# Substitutions at the interface of a nanobody and shikimate kinase

The target is a shikimate kinase from Sphaerobacteraceae, an enzyme of the pathway that supplies aromatic amino acids.

Target sequence: MRIAVVGVCASGKTTIVRALRQAGYDAYVVAQEHSIIPDLWRRSRPDHVVVLEADLETIRQRRGPAWPEWLYRTQCDRLADARANATVTIDTGALTVDETVRAILAAIESRE

Starting nanobody (VHH) sequence: EVQLVESGGGLVQAGGSLRLSCVASGITLSGSLLAWYRQPPGNERDWVATIFSSRTRYADSVKGRFTVSRDNAKNTLYLQMNSLEPEDTATYYCWDLAYDIWGQGTLVTVSS

Structure prediction before any mutation:
Amino acid sequence: MRIAVVGVCASGKTTIVRALRQAGYDAYVVAQEHSIIPDLWRRSRPDHVVVLEADLETIRQRRGPAWPEWLYRTQCDRLADARANATVTIDTGALTVDETVRAILAAIESRE
Amino acid sequence: EVQLVESGGGLVQAGGSLRLSCVASGITLSGSLLAWYRQPPGNERDWVATIFSSRTRYADSVKGRFTVSRDNAKNTLYLQMNSLEPEDTATYYCWDLAYDIWGQGTLVTVSS
């Protein structure tokens, strides 16, 4: 079972993938937020795609107050296909790593 | 003071069985994501099994031989190991996702 994780910069993708892998799952990041290809995430043929979200305020806390709104919105737009096909979409701004991983796995379990 | 303590390791003949226990203190195991790992002599830790909610997952090398279970009343995680092989010789560890903690390990030696 292959789990593609996508999201805007600083949404927590690397941290969540590391935790999923340590729990024995085949999880990986796809840099969909940097791609003009709308469905880049499909190329690795994942069984599940997970979208991590965070609001601009959260991103600015992590990247600095000058992080551009236009870049944030561009990255959000690039995630539209993944979001439409996501097993789950999770706002990581309000959740711990544990809570986020548990929500992901609960959503995957409901599909199987 | 969150702790995980493994026990139940020992020397067993090939084809034999052992049940390992991981007792938690300072945390409640119900609802947690928990895993068993093993470290063969001179090697890295390898994932063995994961339990989350009612779901279990196993490494291919142990499928059909090992069973992970949880007793919430005793706050204990179990690993039932059947049809043991010399390749199963390792120090076995439990791991909890929420606190990112490991036990100190229990040694299993399988002789031919």

The site on the target comprises two helical stretches and adjoining loop residues. One stretch presents Ala19, Gln22 and Ala23 and leads into a loop at Gly24 and Tyr25. The other mixes nonpolar Val101, Leu105 and Ala106 with charged Asp98, Arg102 and Glu109.

Every structure and outcome described here is computed, and none rests on a binding measurement. Each candidate is made from, and compared with, the baseline, meaning the best design up to that point.

## 1. R55K/W95T

In the starting binder, Arg55 of CDR2 lies against target Glu109 and forms a salt bridge with Glu112, while Trp95 of CDR3 covers target Gln22 and Ala23. The candidate is a far poorer predicted binder and is discarded. It has no reliable placement on the target. Threonine probably cannot fill the space of an indole ring, although the two substitutions cannot be separated.

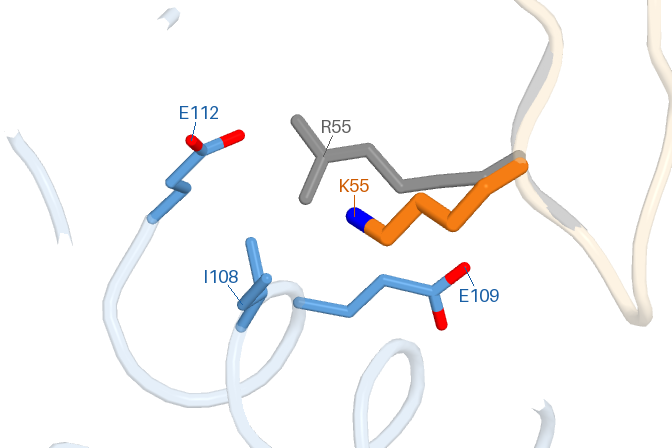
R55K overlaid on the baseline pose, with the old side chain gray, the new one orange, and target Ile108, Glu109 and Glu112 blue. Dashes in these pictures mark polar contacts in a single prediction; only those that persist from model to model count as bonds in the text.

## 2. F52Y/S53Y

Binder Phe52 rests on target Arg102, Leu105 and Glu109, whereas its CDR2 neighbour Ser53 makes no lasting contact. By the model, this candidate is less likely to bind, so the baseline stands. Tyr53 hydrogen-bonds to target Arg102, but Tyr52 retains only Leu105, and the salt bridge from binder Arg55 disappears. The new bond apparently fails to repay these losses.

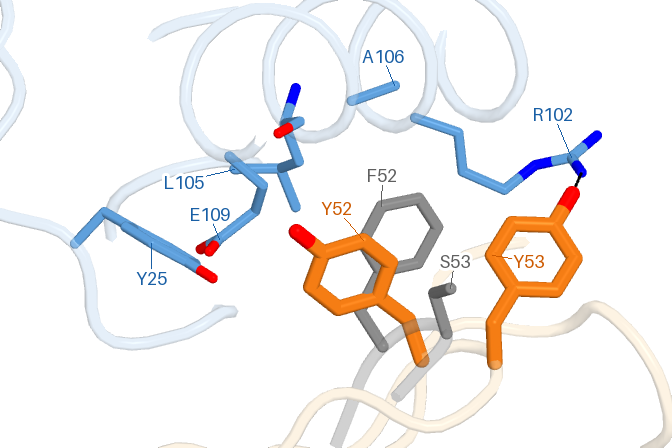
F52Y/S53Y beside target Arg102, Leu105 and Glu109.

## 3. L33W/W95N

Leu33 of CDR1 touches target Ala23, which binder Trp95 also covers along with Gln22. The result is a much poorer predicted binder and is dropped. No dependable complex emerges. Tryptophan may crowd position 33, asparagine may leave a gap at 95, or both.

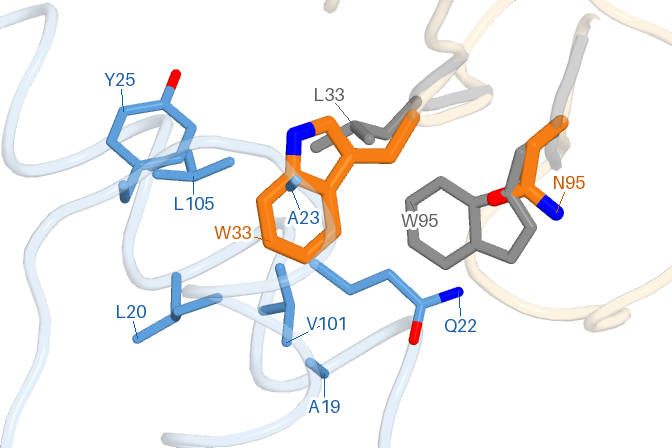
L33W/W95N overlaid on the baseline pose near target Gln22, Ala23, Val101 and Leu105.

## 4. L33G/A98P

Binder Leu33 meets target Ala23, and Ala98 of CDR3 meets target Asp98. The model makes this candidate far less likely to bind, leaving the baseline unchanged. Its position on the target is uncertain. Glycine removes a nonpolar side chain and proline restricts the backbone, either of which could unsettle the binding loops.

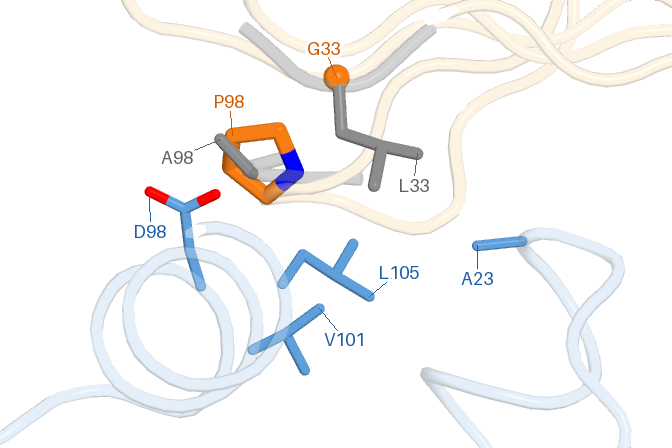
L33G/A98P overlaid on the baseline pose near target Ala23 and Asp98.

## 5. L33I/A98K

The substitutions again replace binder Leu33 and Ala98, which touch target Ala23 and Asp98 respectively. This candidate is a better predicted binder and becomes the baseline.

Ile33 now lies against target Val101, Arg102 and Leu105, suggesting that its branching near the backbone suits this helix. Lys98 keeps the contact with target Asp98, where its positive charge may help, although no salt bridge is modelled. Neither substitution can be credited alone. The gain comes despite loss of the bridge between binder Arg55 and target Glu112.

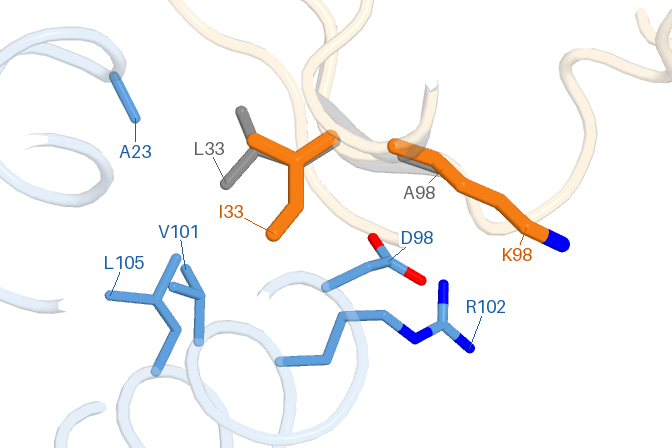
L33I/A98K beside target Ala23, Asp98, Val101, Arg102 and Leu105.

## 6. F52W/W95L

In the new baseline, Phe52 sits on target Arg102 and Leu105, and Trp95 on target Gln22 and Ala23. Binding is much less likely, by the model, and neither substitution is kept. With no trustworthy pose, one can only infer too much bulk at 52 or too little flat surface at 95.

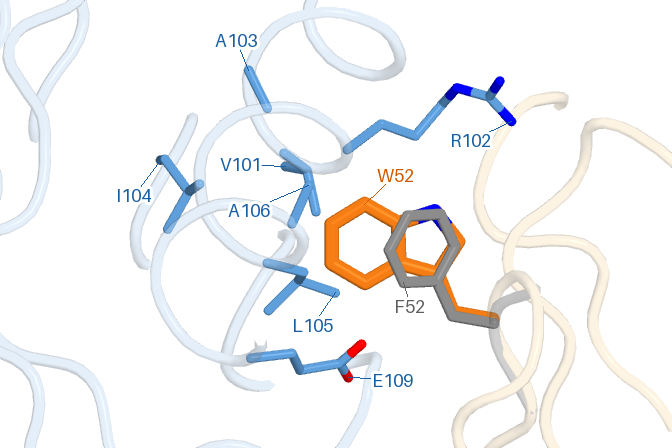
F52W overlaid on the baseline pose near target Arg102, Leu105 and Ala106.

## 7. S53R/R55S

Within CDR2, Ser53 has no regular partner and Arg55 leans on target Glu109. The exchange yields a design more likely to bind, by the model, and both substitutions are carried forward.

Arg53 forms a salt bridge with target Glu109, which also accepts hydrogen bonds from binder Ser54 and Ser55. Binder Phe52 gains target Ala106 and binder Leu97 gains target Ala19, while framework Tyr37 loses its packing against target Gln22. Since net charge is unchanged, the benefit probably comes from where the arginine sits and how the loop settles.

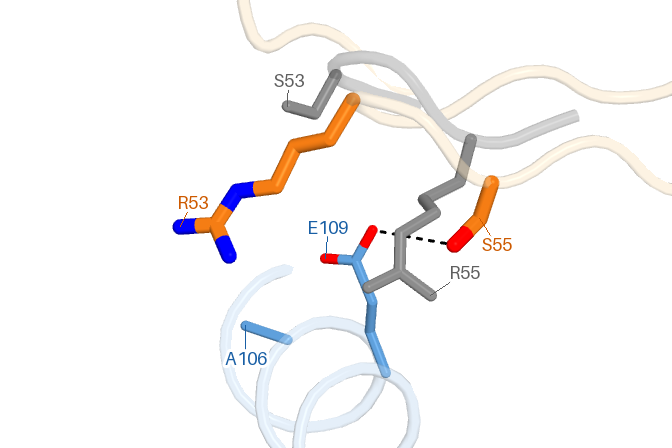
S53R/R55S beside target Ala106 and Glu109.

## 8. F52L/S55L

Binder Phe52 now spans target Arg102, Leu105 and Ala106, and binder Ser55 hydrogen-bonds to target Glu109. A far poorer predicted binder results, and the baseline holds. Leu52 keeps target Arg102 and Leu105 but misses Ala106, Leu55 merely rests against target Glu109, and binder Arg53 loses its salt bridge. Reduced packing and fewer polar partners for the carboxylate plausibly both contribute.

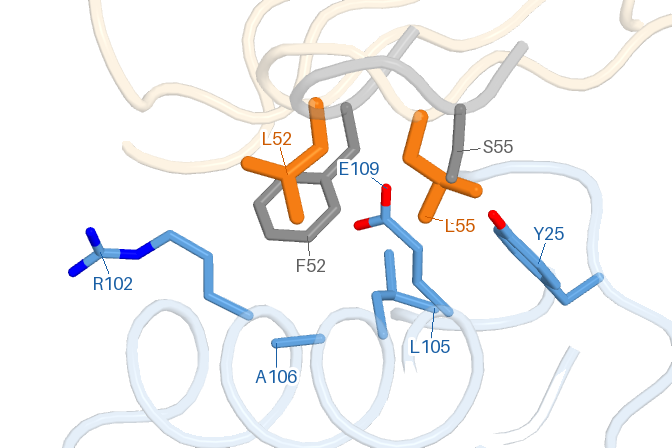
F52L/S55L beside target Arg102, Leu105, Ala106 and Glu109.

## 9. R53Y/L97K

Binder Arg53 pairs with target Glu109, while Leu97 of CDR3 nestles among target Ala19, Asp98 and Val101. This candidate is far less likely to bind, by the model, and is set aside. It cannot be placed with confidence. Tyrosine cannot form the salt bridge, and lysine probably brings a charge into a partly nonpolar patch.

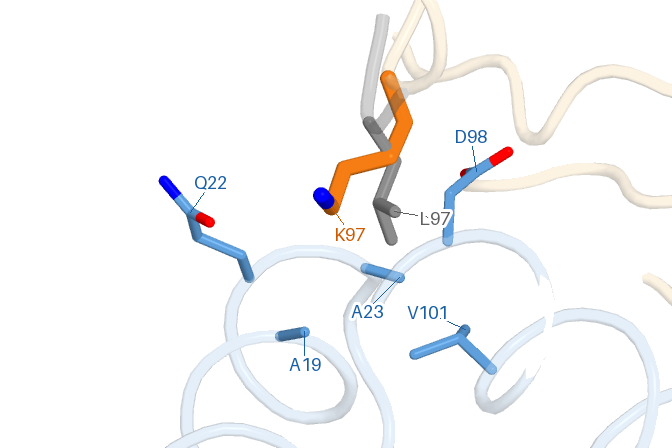
L97K beside target Ala19, Asp98 and Val101.

## 10. F52D/W95Y

Two binder aromatics change: Phe52, on target Arg102, Leu105 and Ala106, and Trp95, on target Gln22 and Ala23. The candidate is a much poorer predicted binder and is not retained. Its contacts are unresolved, but aspartate seems ill suited to the nonpolar surface of target Leu105 and Ala106, and the smaller ring at 95 may add to the cost.

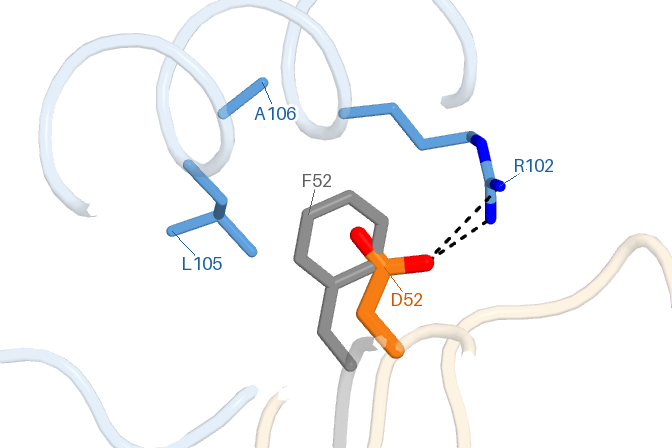
F52D beside target Arg102, Leu105 and Ala106.

## 11. I33L/D100N

Binder Ile33 contacts target Val101, Arg102 and Leu105, while Asp100 of CDR3 only grazes target Gln22. The model rates the candidate less likely to bind, so the baseline stays.

Asn100 hydrogen-bonds to target Gln22, and binder Tyr37 regains its packing there. However, Leu33 returns to target Ala23, and binder Leu97 loses target Ala19. Together with candidate 5, this suggests that isoleucine fits position 33 better than leucine, although neither comparison isolates it.

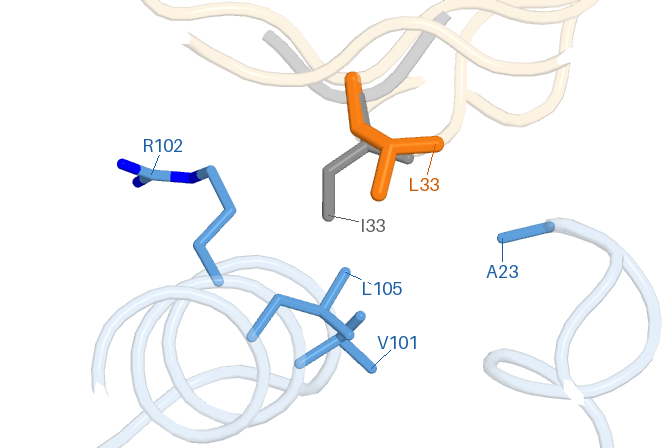
I33L beside target Ala23, Val101, Arg102 and Leu105.

## 12. F52T/K98D

Binder Phe52 covers target Arg102, Leu105 and Ala106, and binder Lys98 adjoins target Asp98. The pair gives a far poorer predicted binder and is rejected. No convincing pose is found. The new aspartate may repel target Asp98, while threonine offers much less packing surface than a phenyl ring.

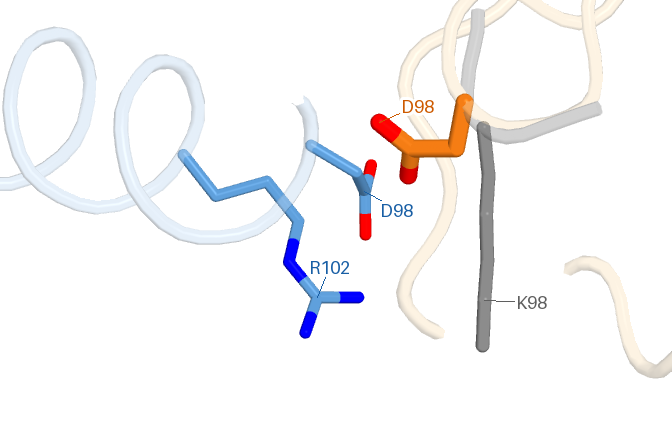
K98D overlaid on the baseline pose near target Asp98 and Arg102.

## 13. R53W/S54D

Binder Arg53 and Ser54 both engage target Glu109, through a salt bridge and a hydrogen bond respectively. By the model, the candidate is less likely to bind, and the baseline remains.

Trp53 only brushes target Arg102, Asp54 finds no stable partner, and binder Phe52 loses target Ala106. The backbone of binder Gly31 gains a hydrogen bond to target Arg102, and binder Tyr37 again packs against target Gln22. These gains seem too small to offset turning a positive loop segment negative beside a glutamate.

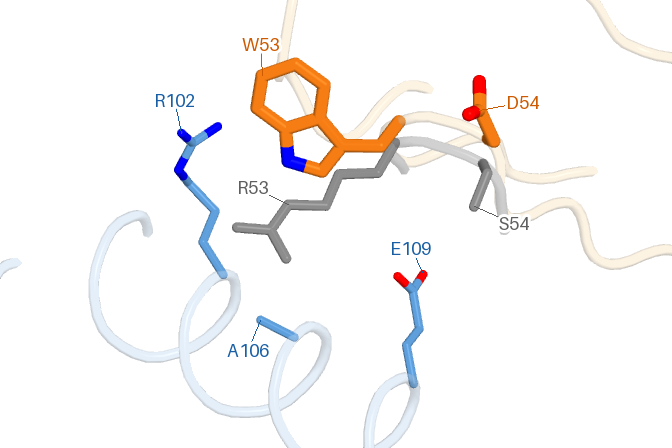
R53W/S54D beside target Arg102, Ala106 and Glu109.

## 14. F52K/W95L

The binder gives up Phe52, which meets target Arg102, Leu105 and Ala106, and Trp95, which meets target Gln22 and Ala23. This is a much poorer predicted binder and goes no further. The model settles on no clear complex. Lysine may be repelled by target Arg102, and losing both rings probably removes substantial packing.

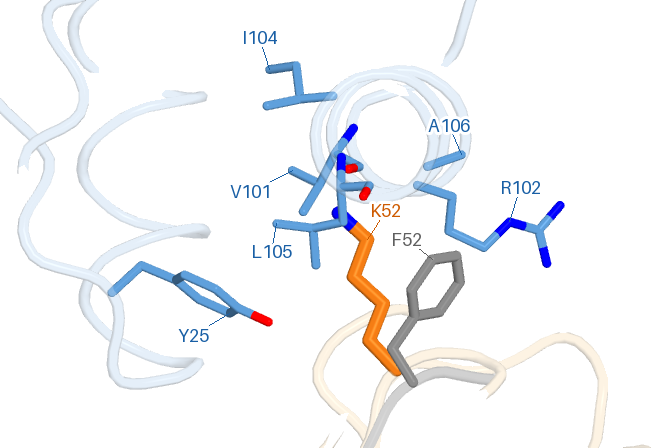
F52K overlaid on the baseline pose near target Arg102, Leu105 and Ala106.

## 15. S32L/S54F

Ser32 of CDR1 has no persistent target contact, and Ser54 of CDR2 hydrogen-bonds to target Glu109. The candidate is more likely to bind, by the model, and takes over as the baseline.

Phe54 hydrogen-bonds to target Glu109 through the backbone and also packs against it, so it plausibly adds surface while preserving a polar link. Leu32 still makes no steady contact, and the interface does not explain any part it plays.

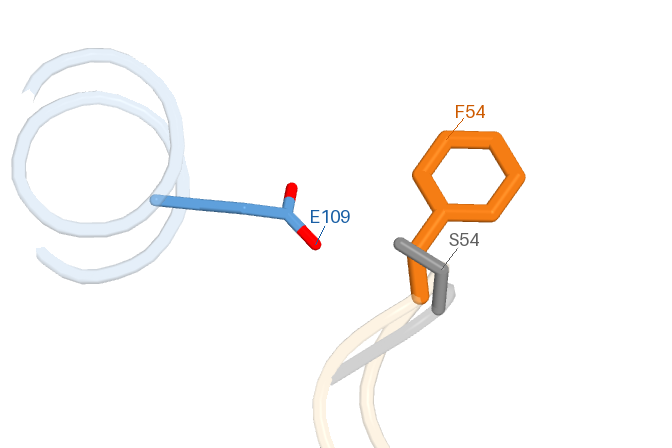
S54F beside target Glu109.

## 16. T50K/F52D

Thr50 of CDR2 touches target Ala23 and hydrogen-bonds to its backbone, while binder Phe52 lies across target Arg102, Leu105 and Ala106. The model finds binding far less likely, and the baseline is kept. No reliable arrangement is predicted. Lysine is probably too long to reproduce threonine's close bond, and burying either new charge could be costly.

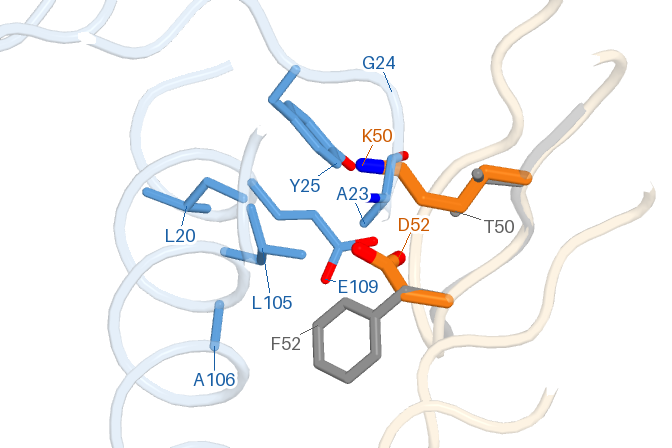
T50K/F52D overlaid on the baseline pose near target Ala23, Leu105 and Ala106.

## 17. W95F/D100E

In CDR3, Trp95 covers target Gln22 and Ala23, and Asp100 makes glancing contact with target Gln22. The candidate is a poorer predicted binder and is not adopted.

Phe95 retains only target Gln22, which Glu100 still scarcely reaches. Binder Leu97 trades target Asp98 for Gln22, binder Phe54 stops packing against target Glu109, and binder Arg57 loses its hydrogen bond to the backbone of target Gly24. The smaller ring may let the interface shift, though D100E could also contribute.

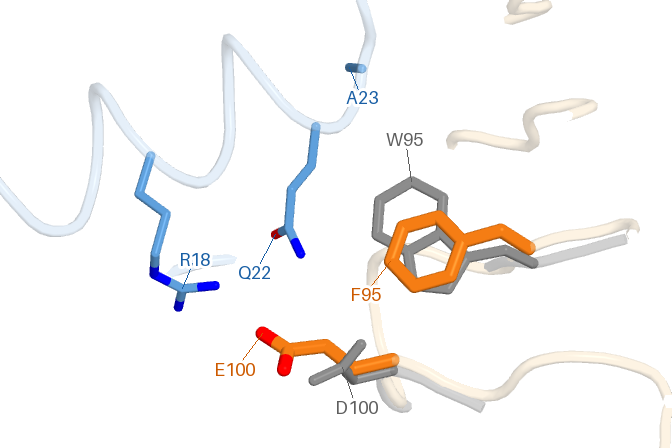
W95F/D100E beside target Arg18, Gln22 and Ala23.

## The final design and the target's preferences

Candidate 15 is the best overall and a far better predicted binder than the start. It carries S32L/L33I/S53R/S54F/R55S/A98K, and its interface is modelled with confidence.

Final sequence: EVQLVESGGGLVQAGGSLRLSCVASGITLSGLILAWYRQPPGNERDWVATIFRFSTRYADSVKGRFTVSRDNAKNTLYLQMNSLEPEDTATYYCWDLKYDIWGQGTLVTVSS

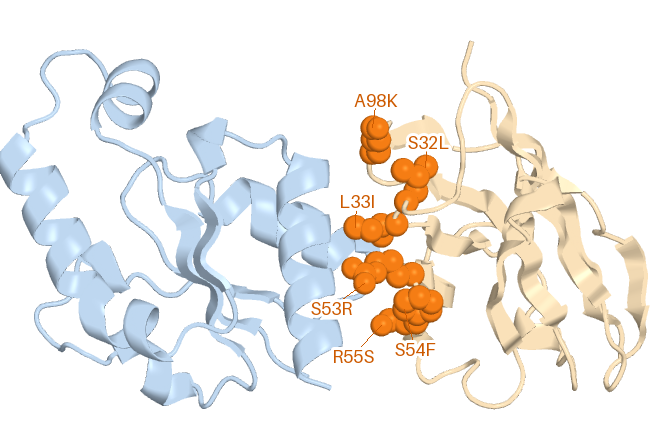
The final complex, with the target pale blue, the binder pale orange, and side chains that differ from the start as orange spheres.

The predictions favor closely fitted nonpolar side chains against the target helix bearing Val101, Leu105 and Ala106, namely isoleucine at binder position 33, phenylalanine at 52 and leucine at 97. Over target Gln22 and Ala23, they favor binder Trp95. Binder Tyr37, Thr50 and Arg57 donate hydrogen bonds to the target backbone from Gln22 to Gly24, with framework Trp47 packed alongside.

Around target Glu109, the preferred binder combines a positive charge from Arg53, an aromatic surface from Phe54 and a small hydrogen-bond donor in Ser55. Binder Lys98 appears to suit target Asp98, whereas a salt bridge to target Glu112 is dispensable.

The predictions disfavor acidic residues beside the target's carboxylates, new charges at binder positions 50, 52 and 97, and loss of the Arg53 salt bridge. Every candidate replacing binder Phe52 or Trp95 fares worse, even with another aromatic. Because substitutions always come in pairs, these preferences remain inferences, but keeping those two rings is the most consistently supported.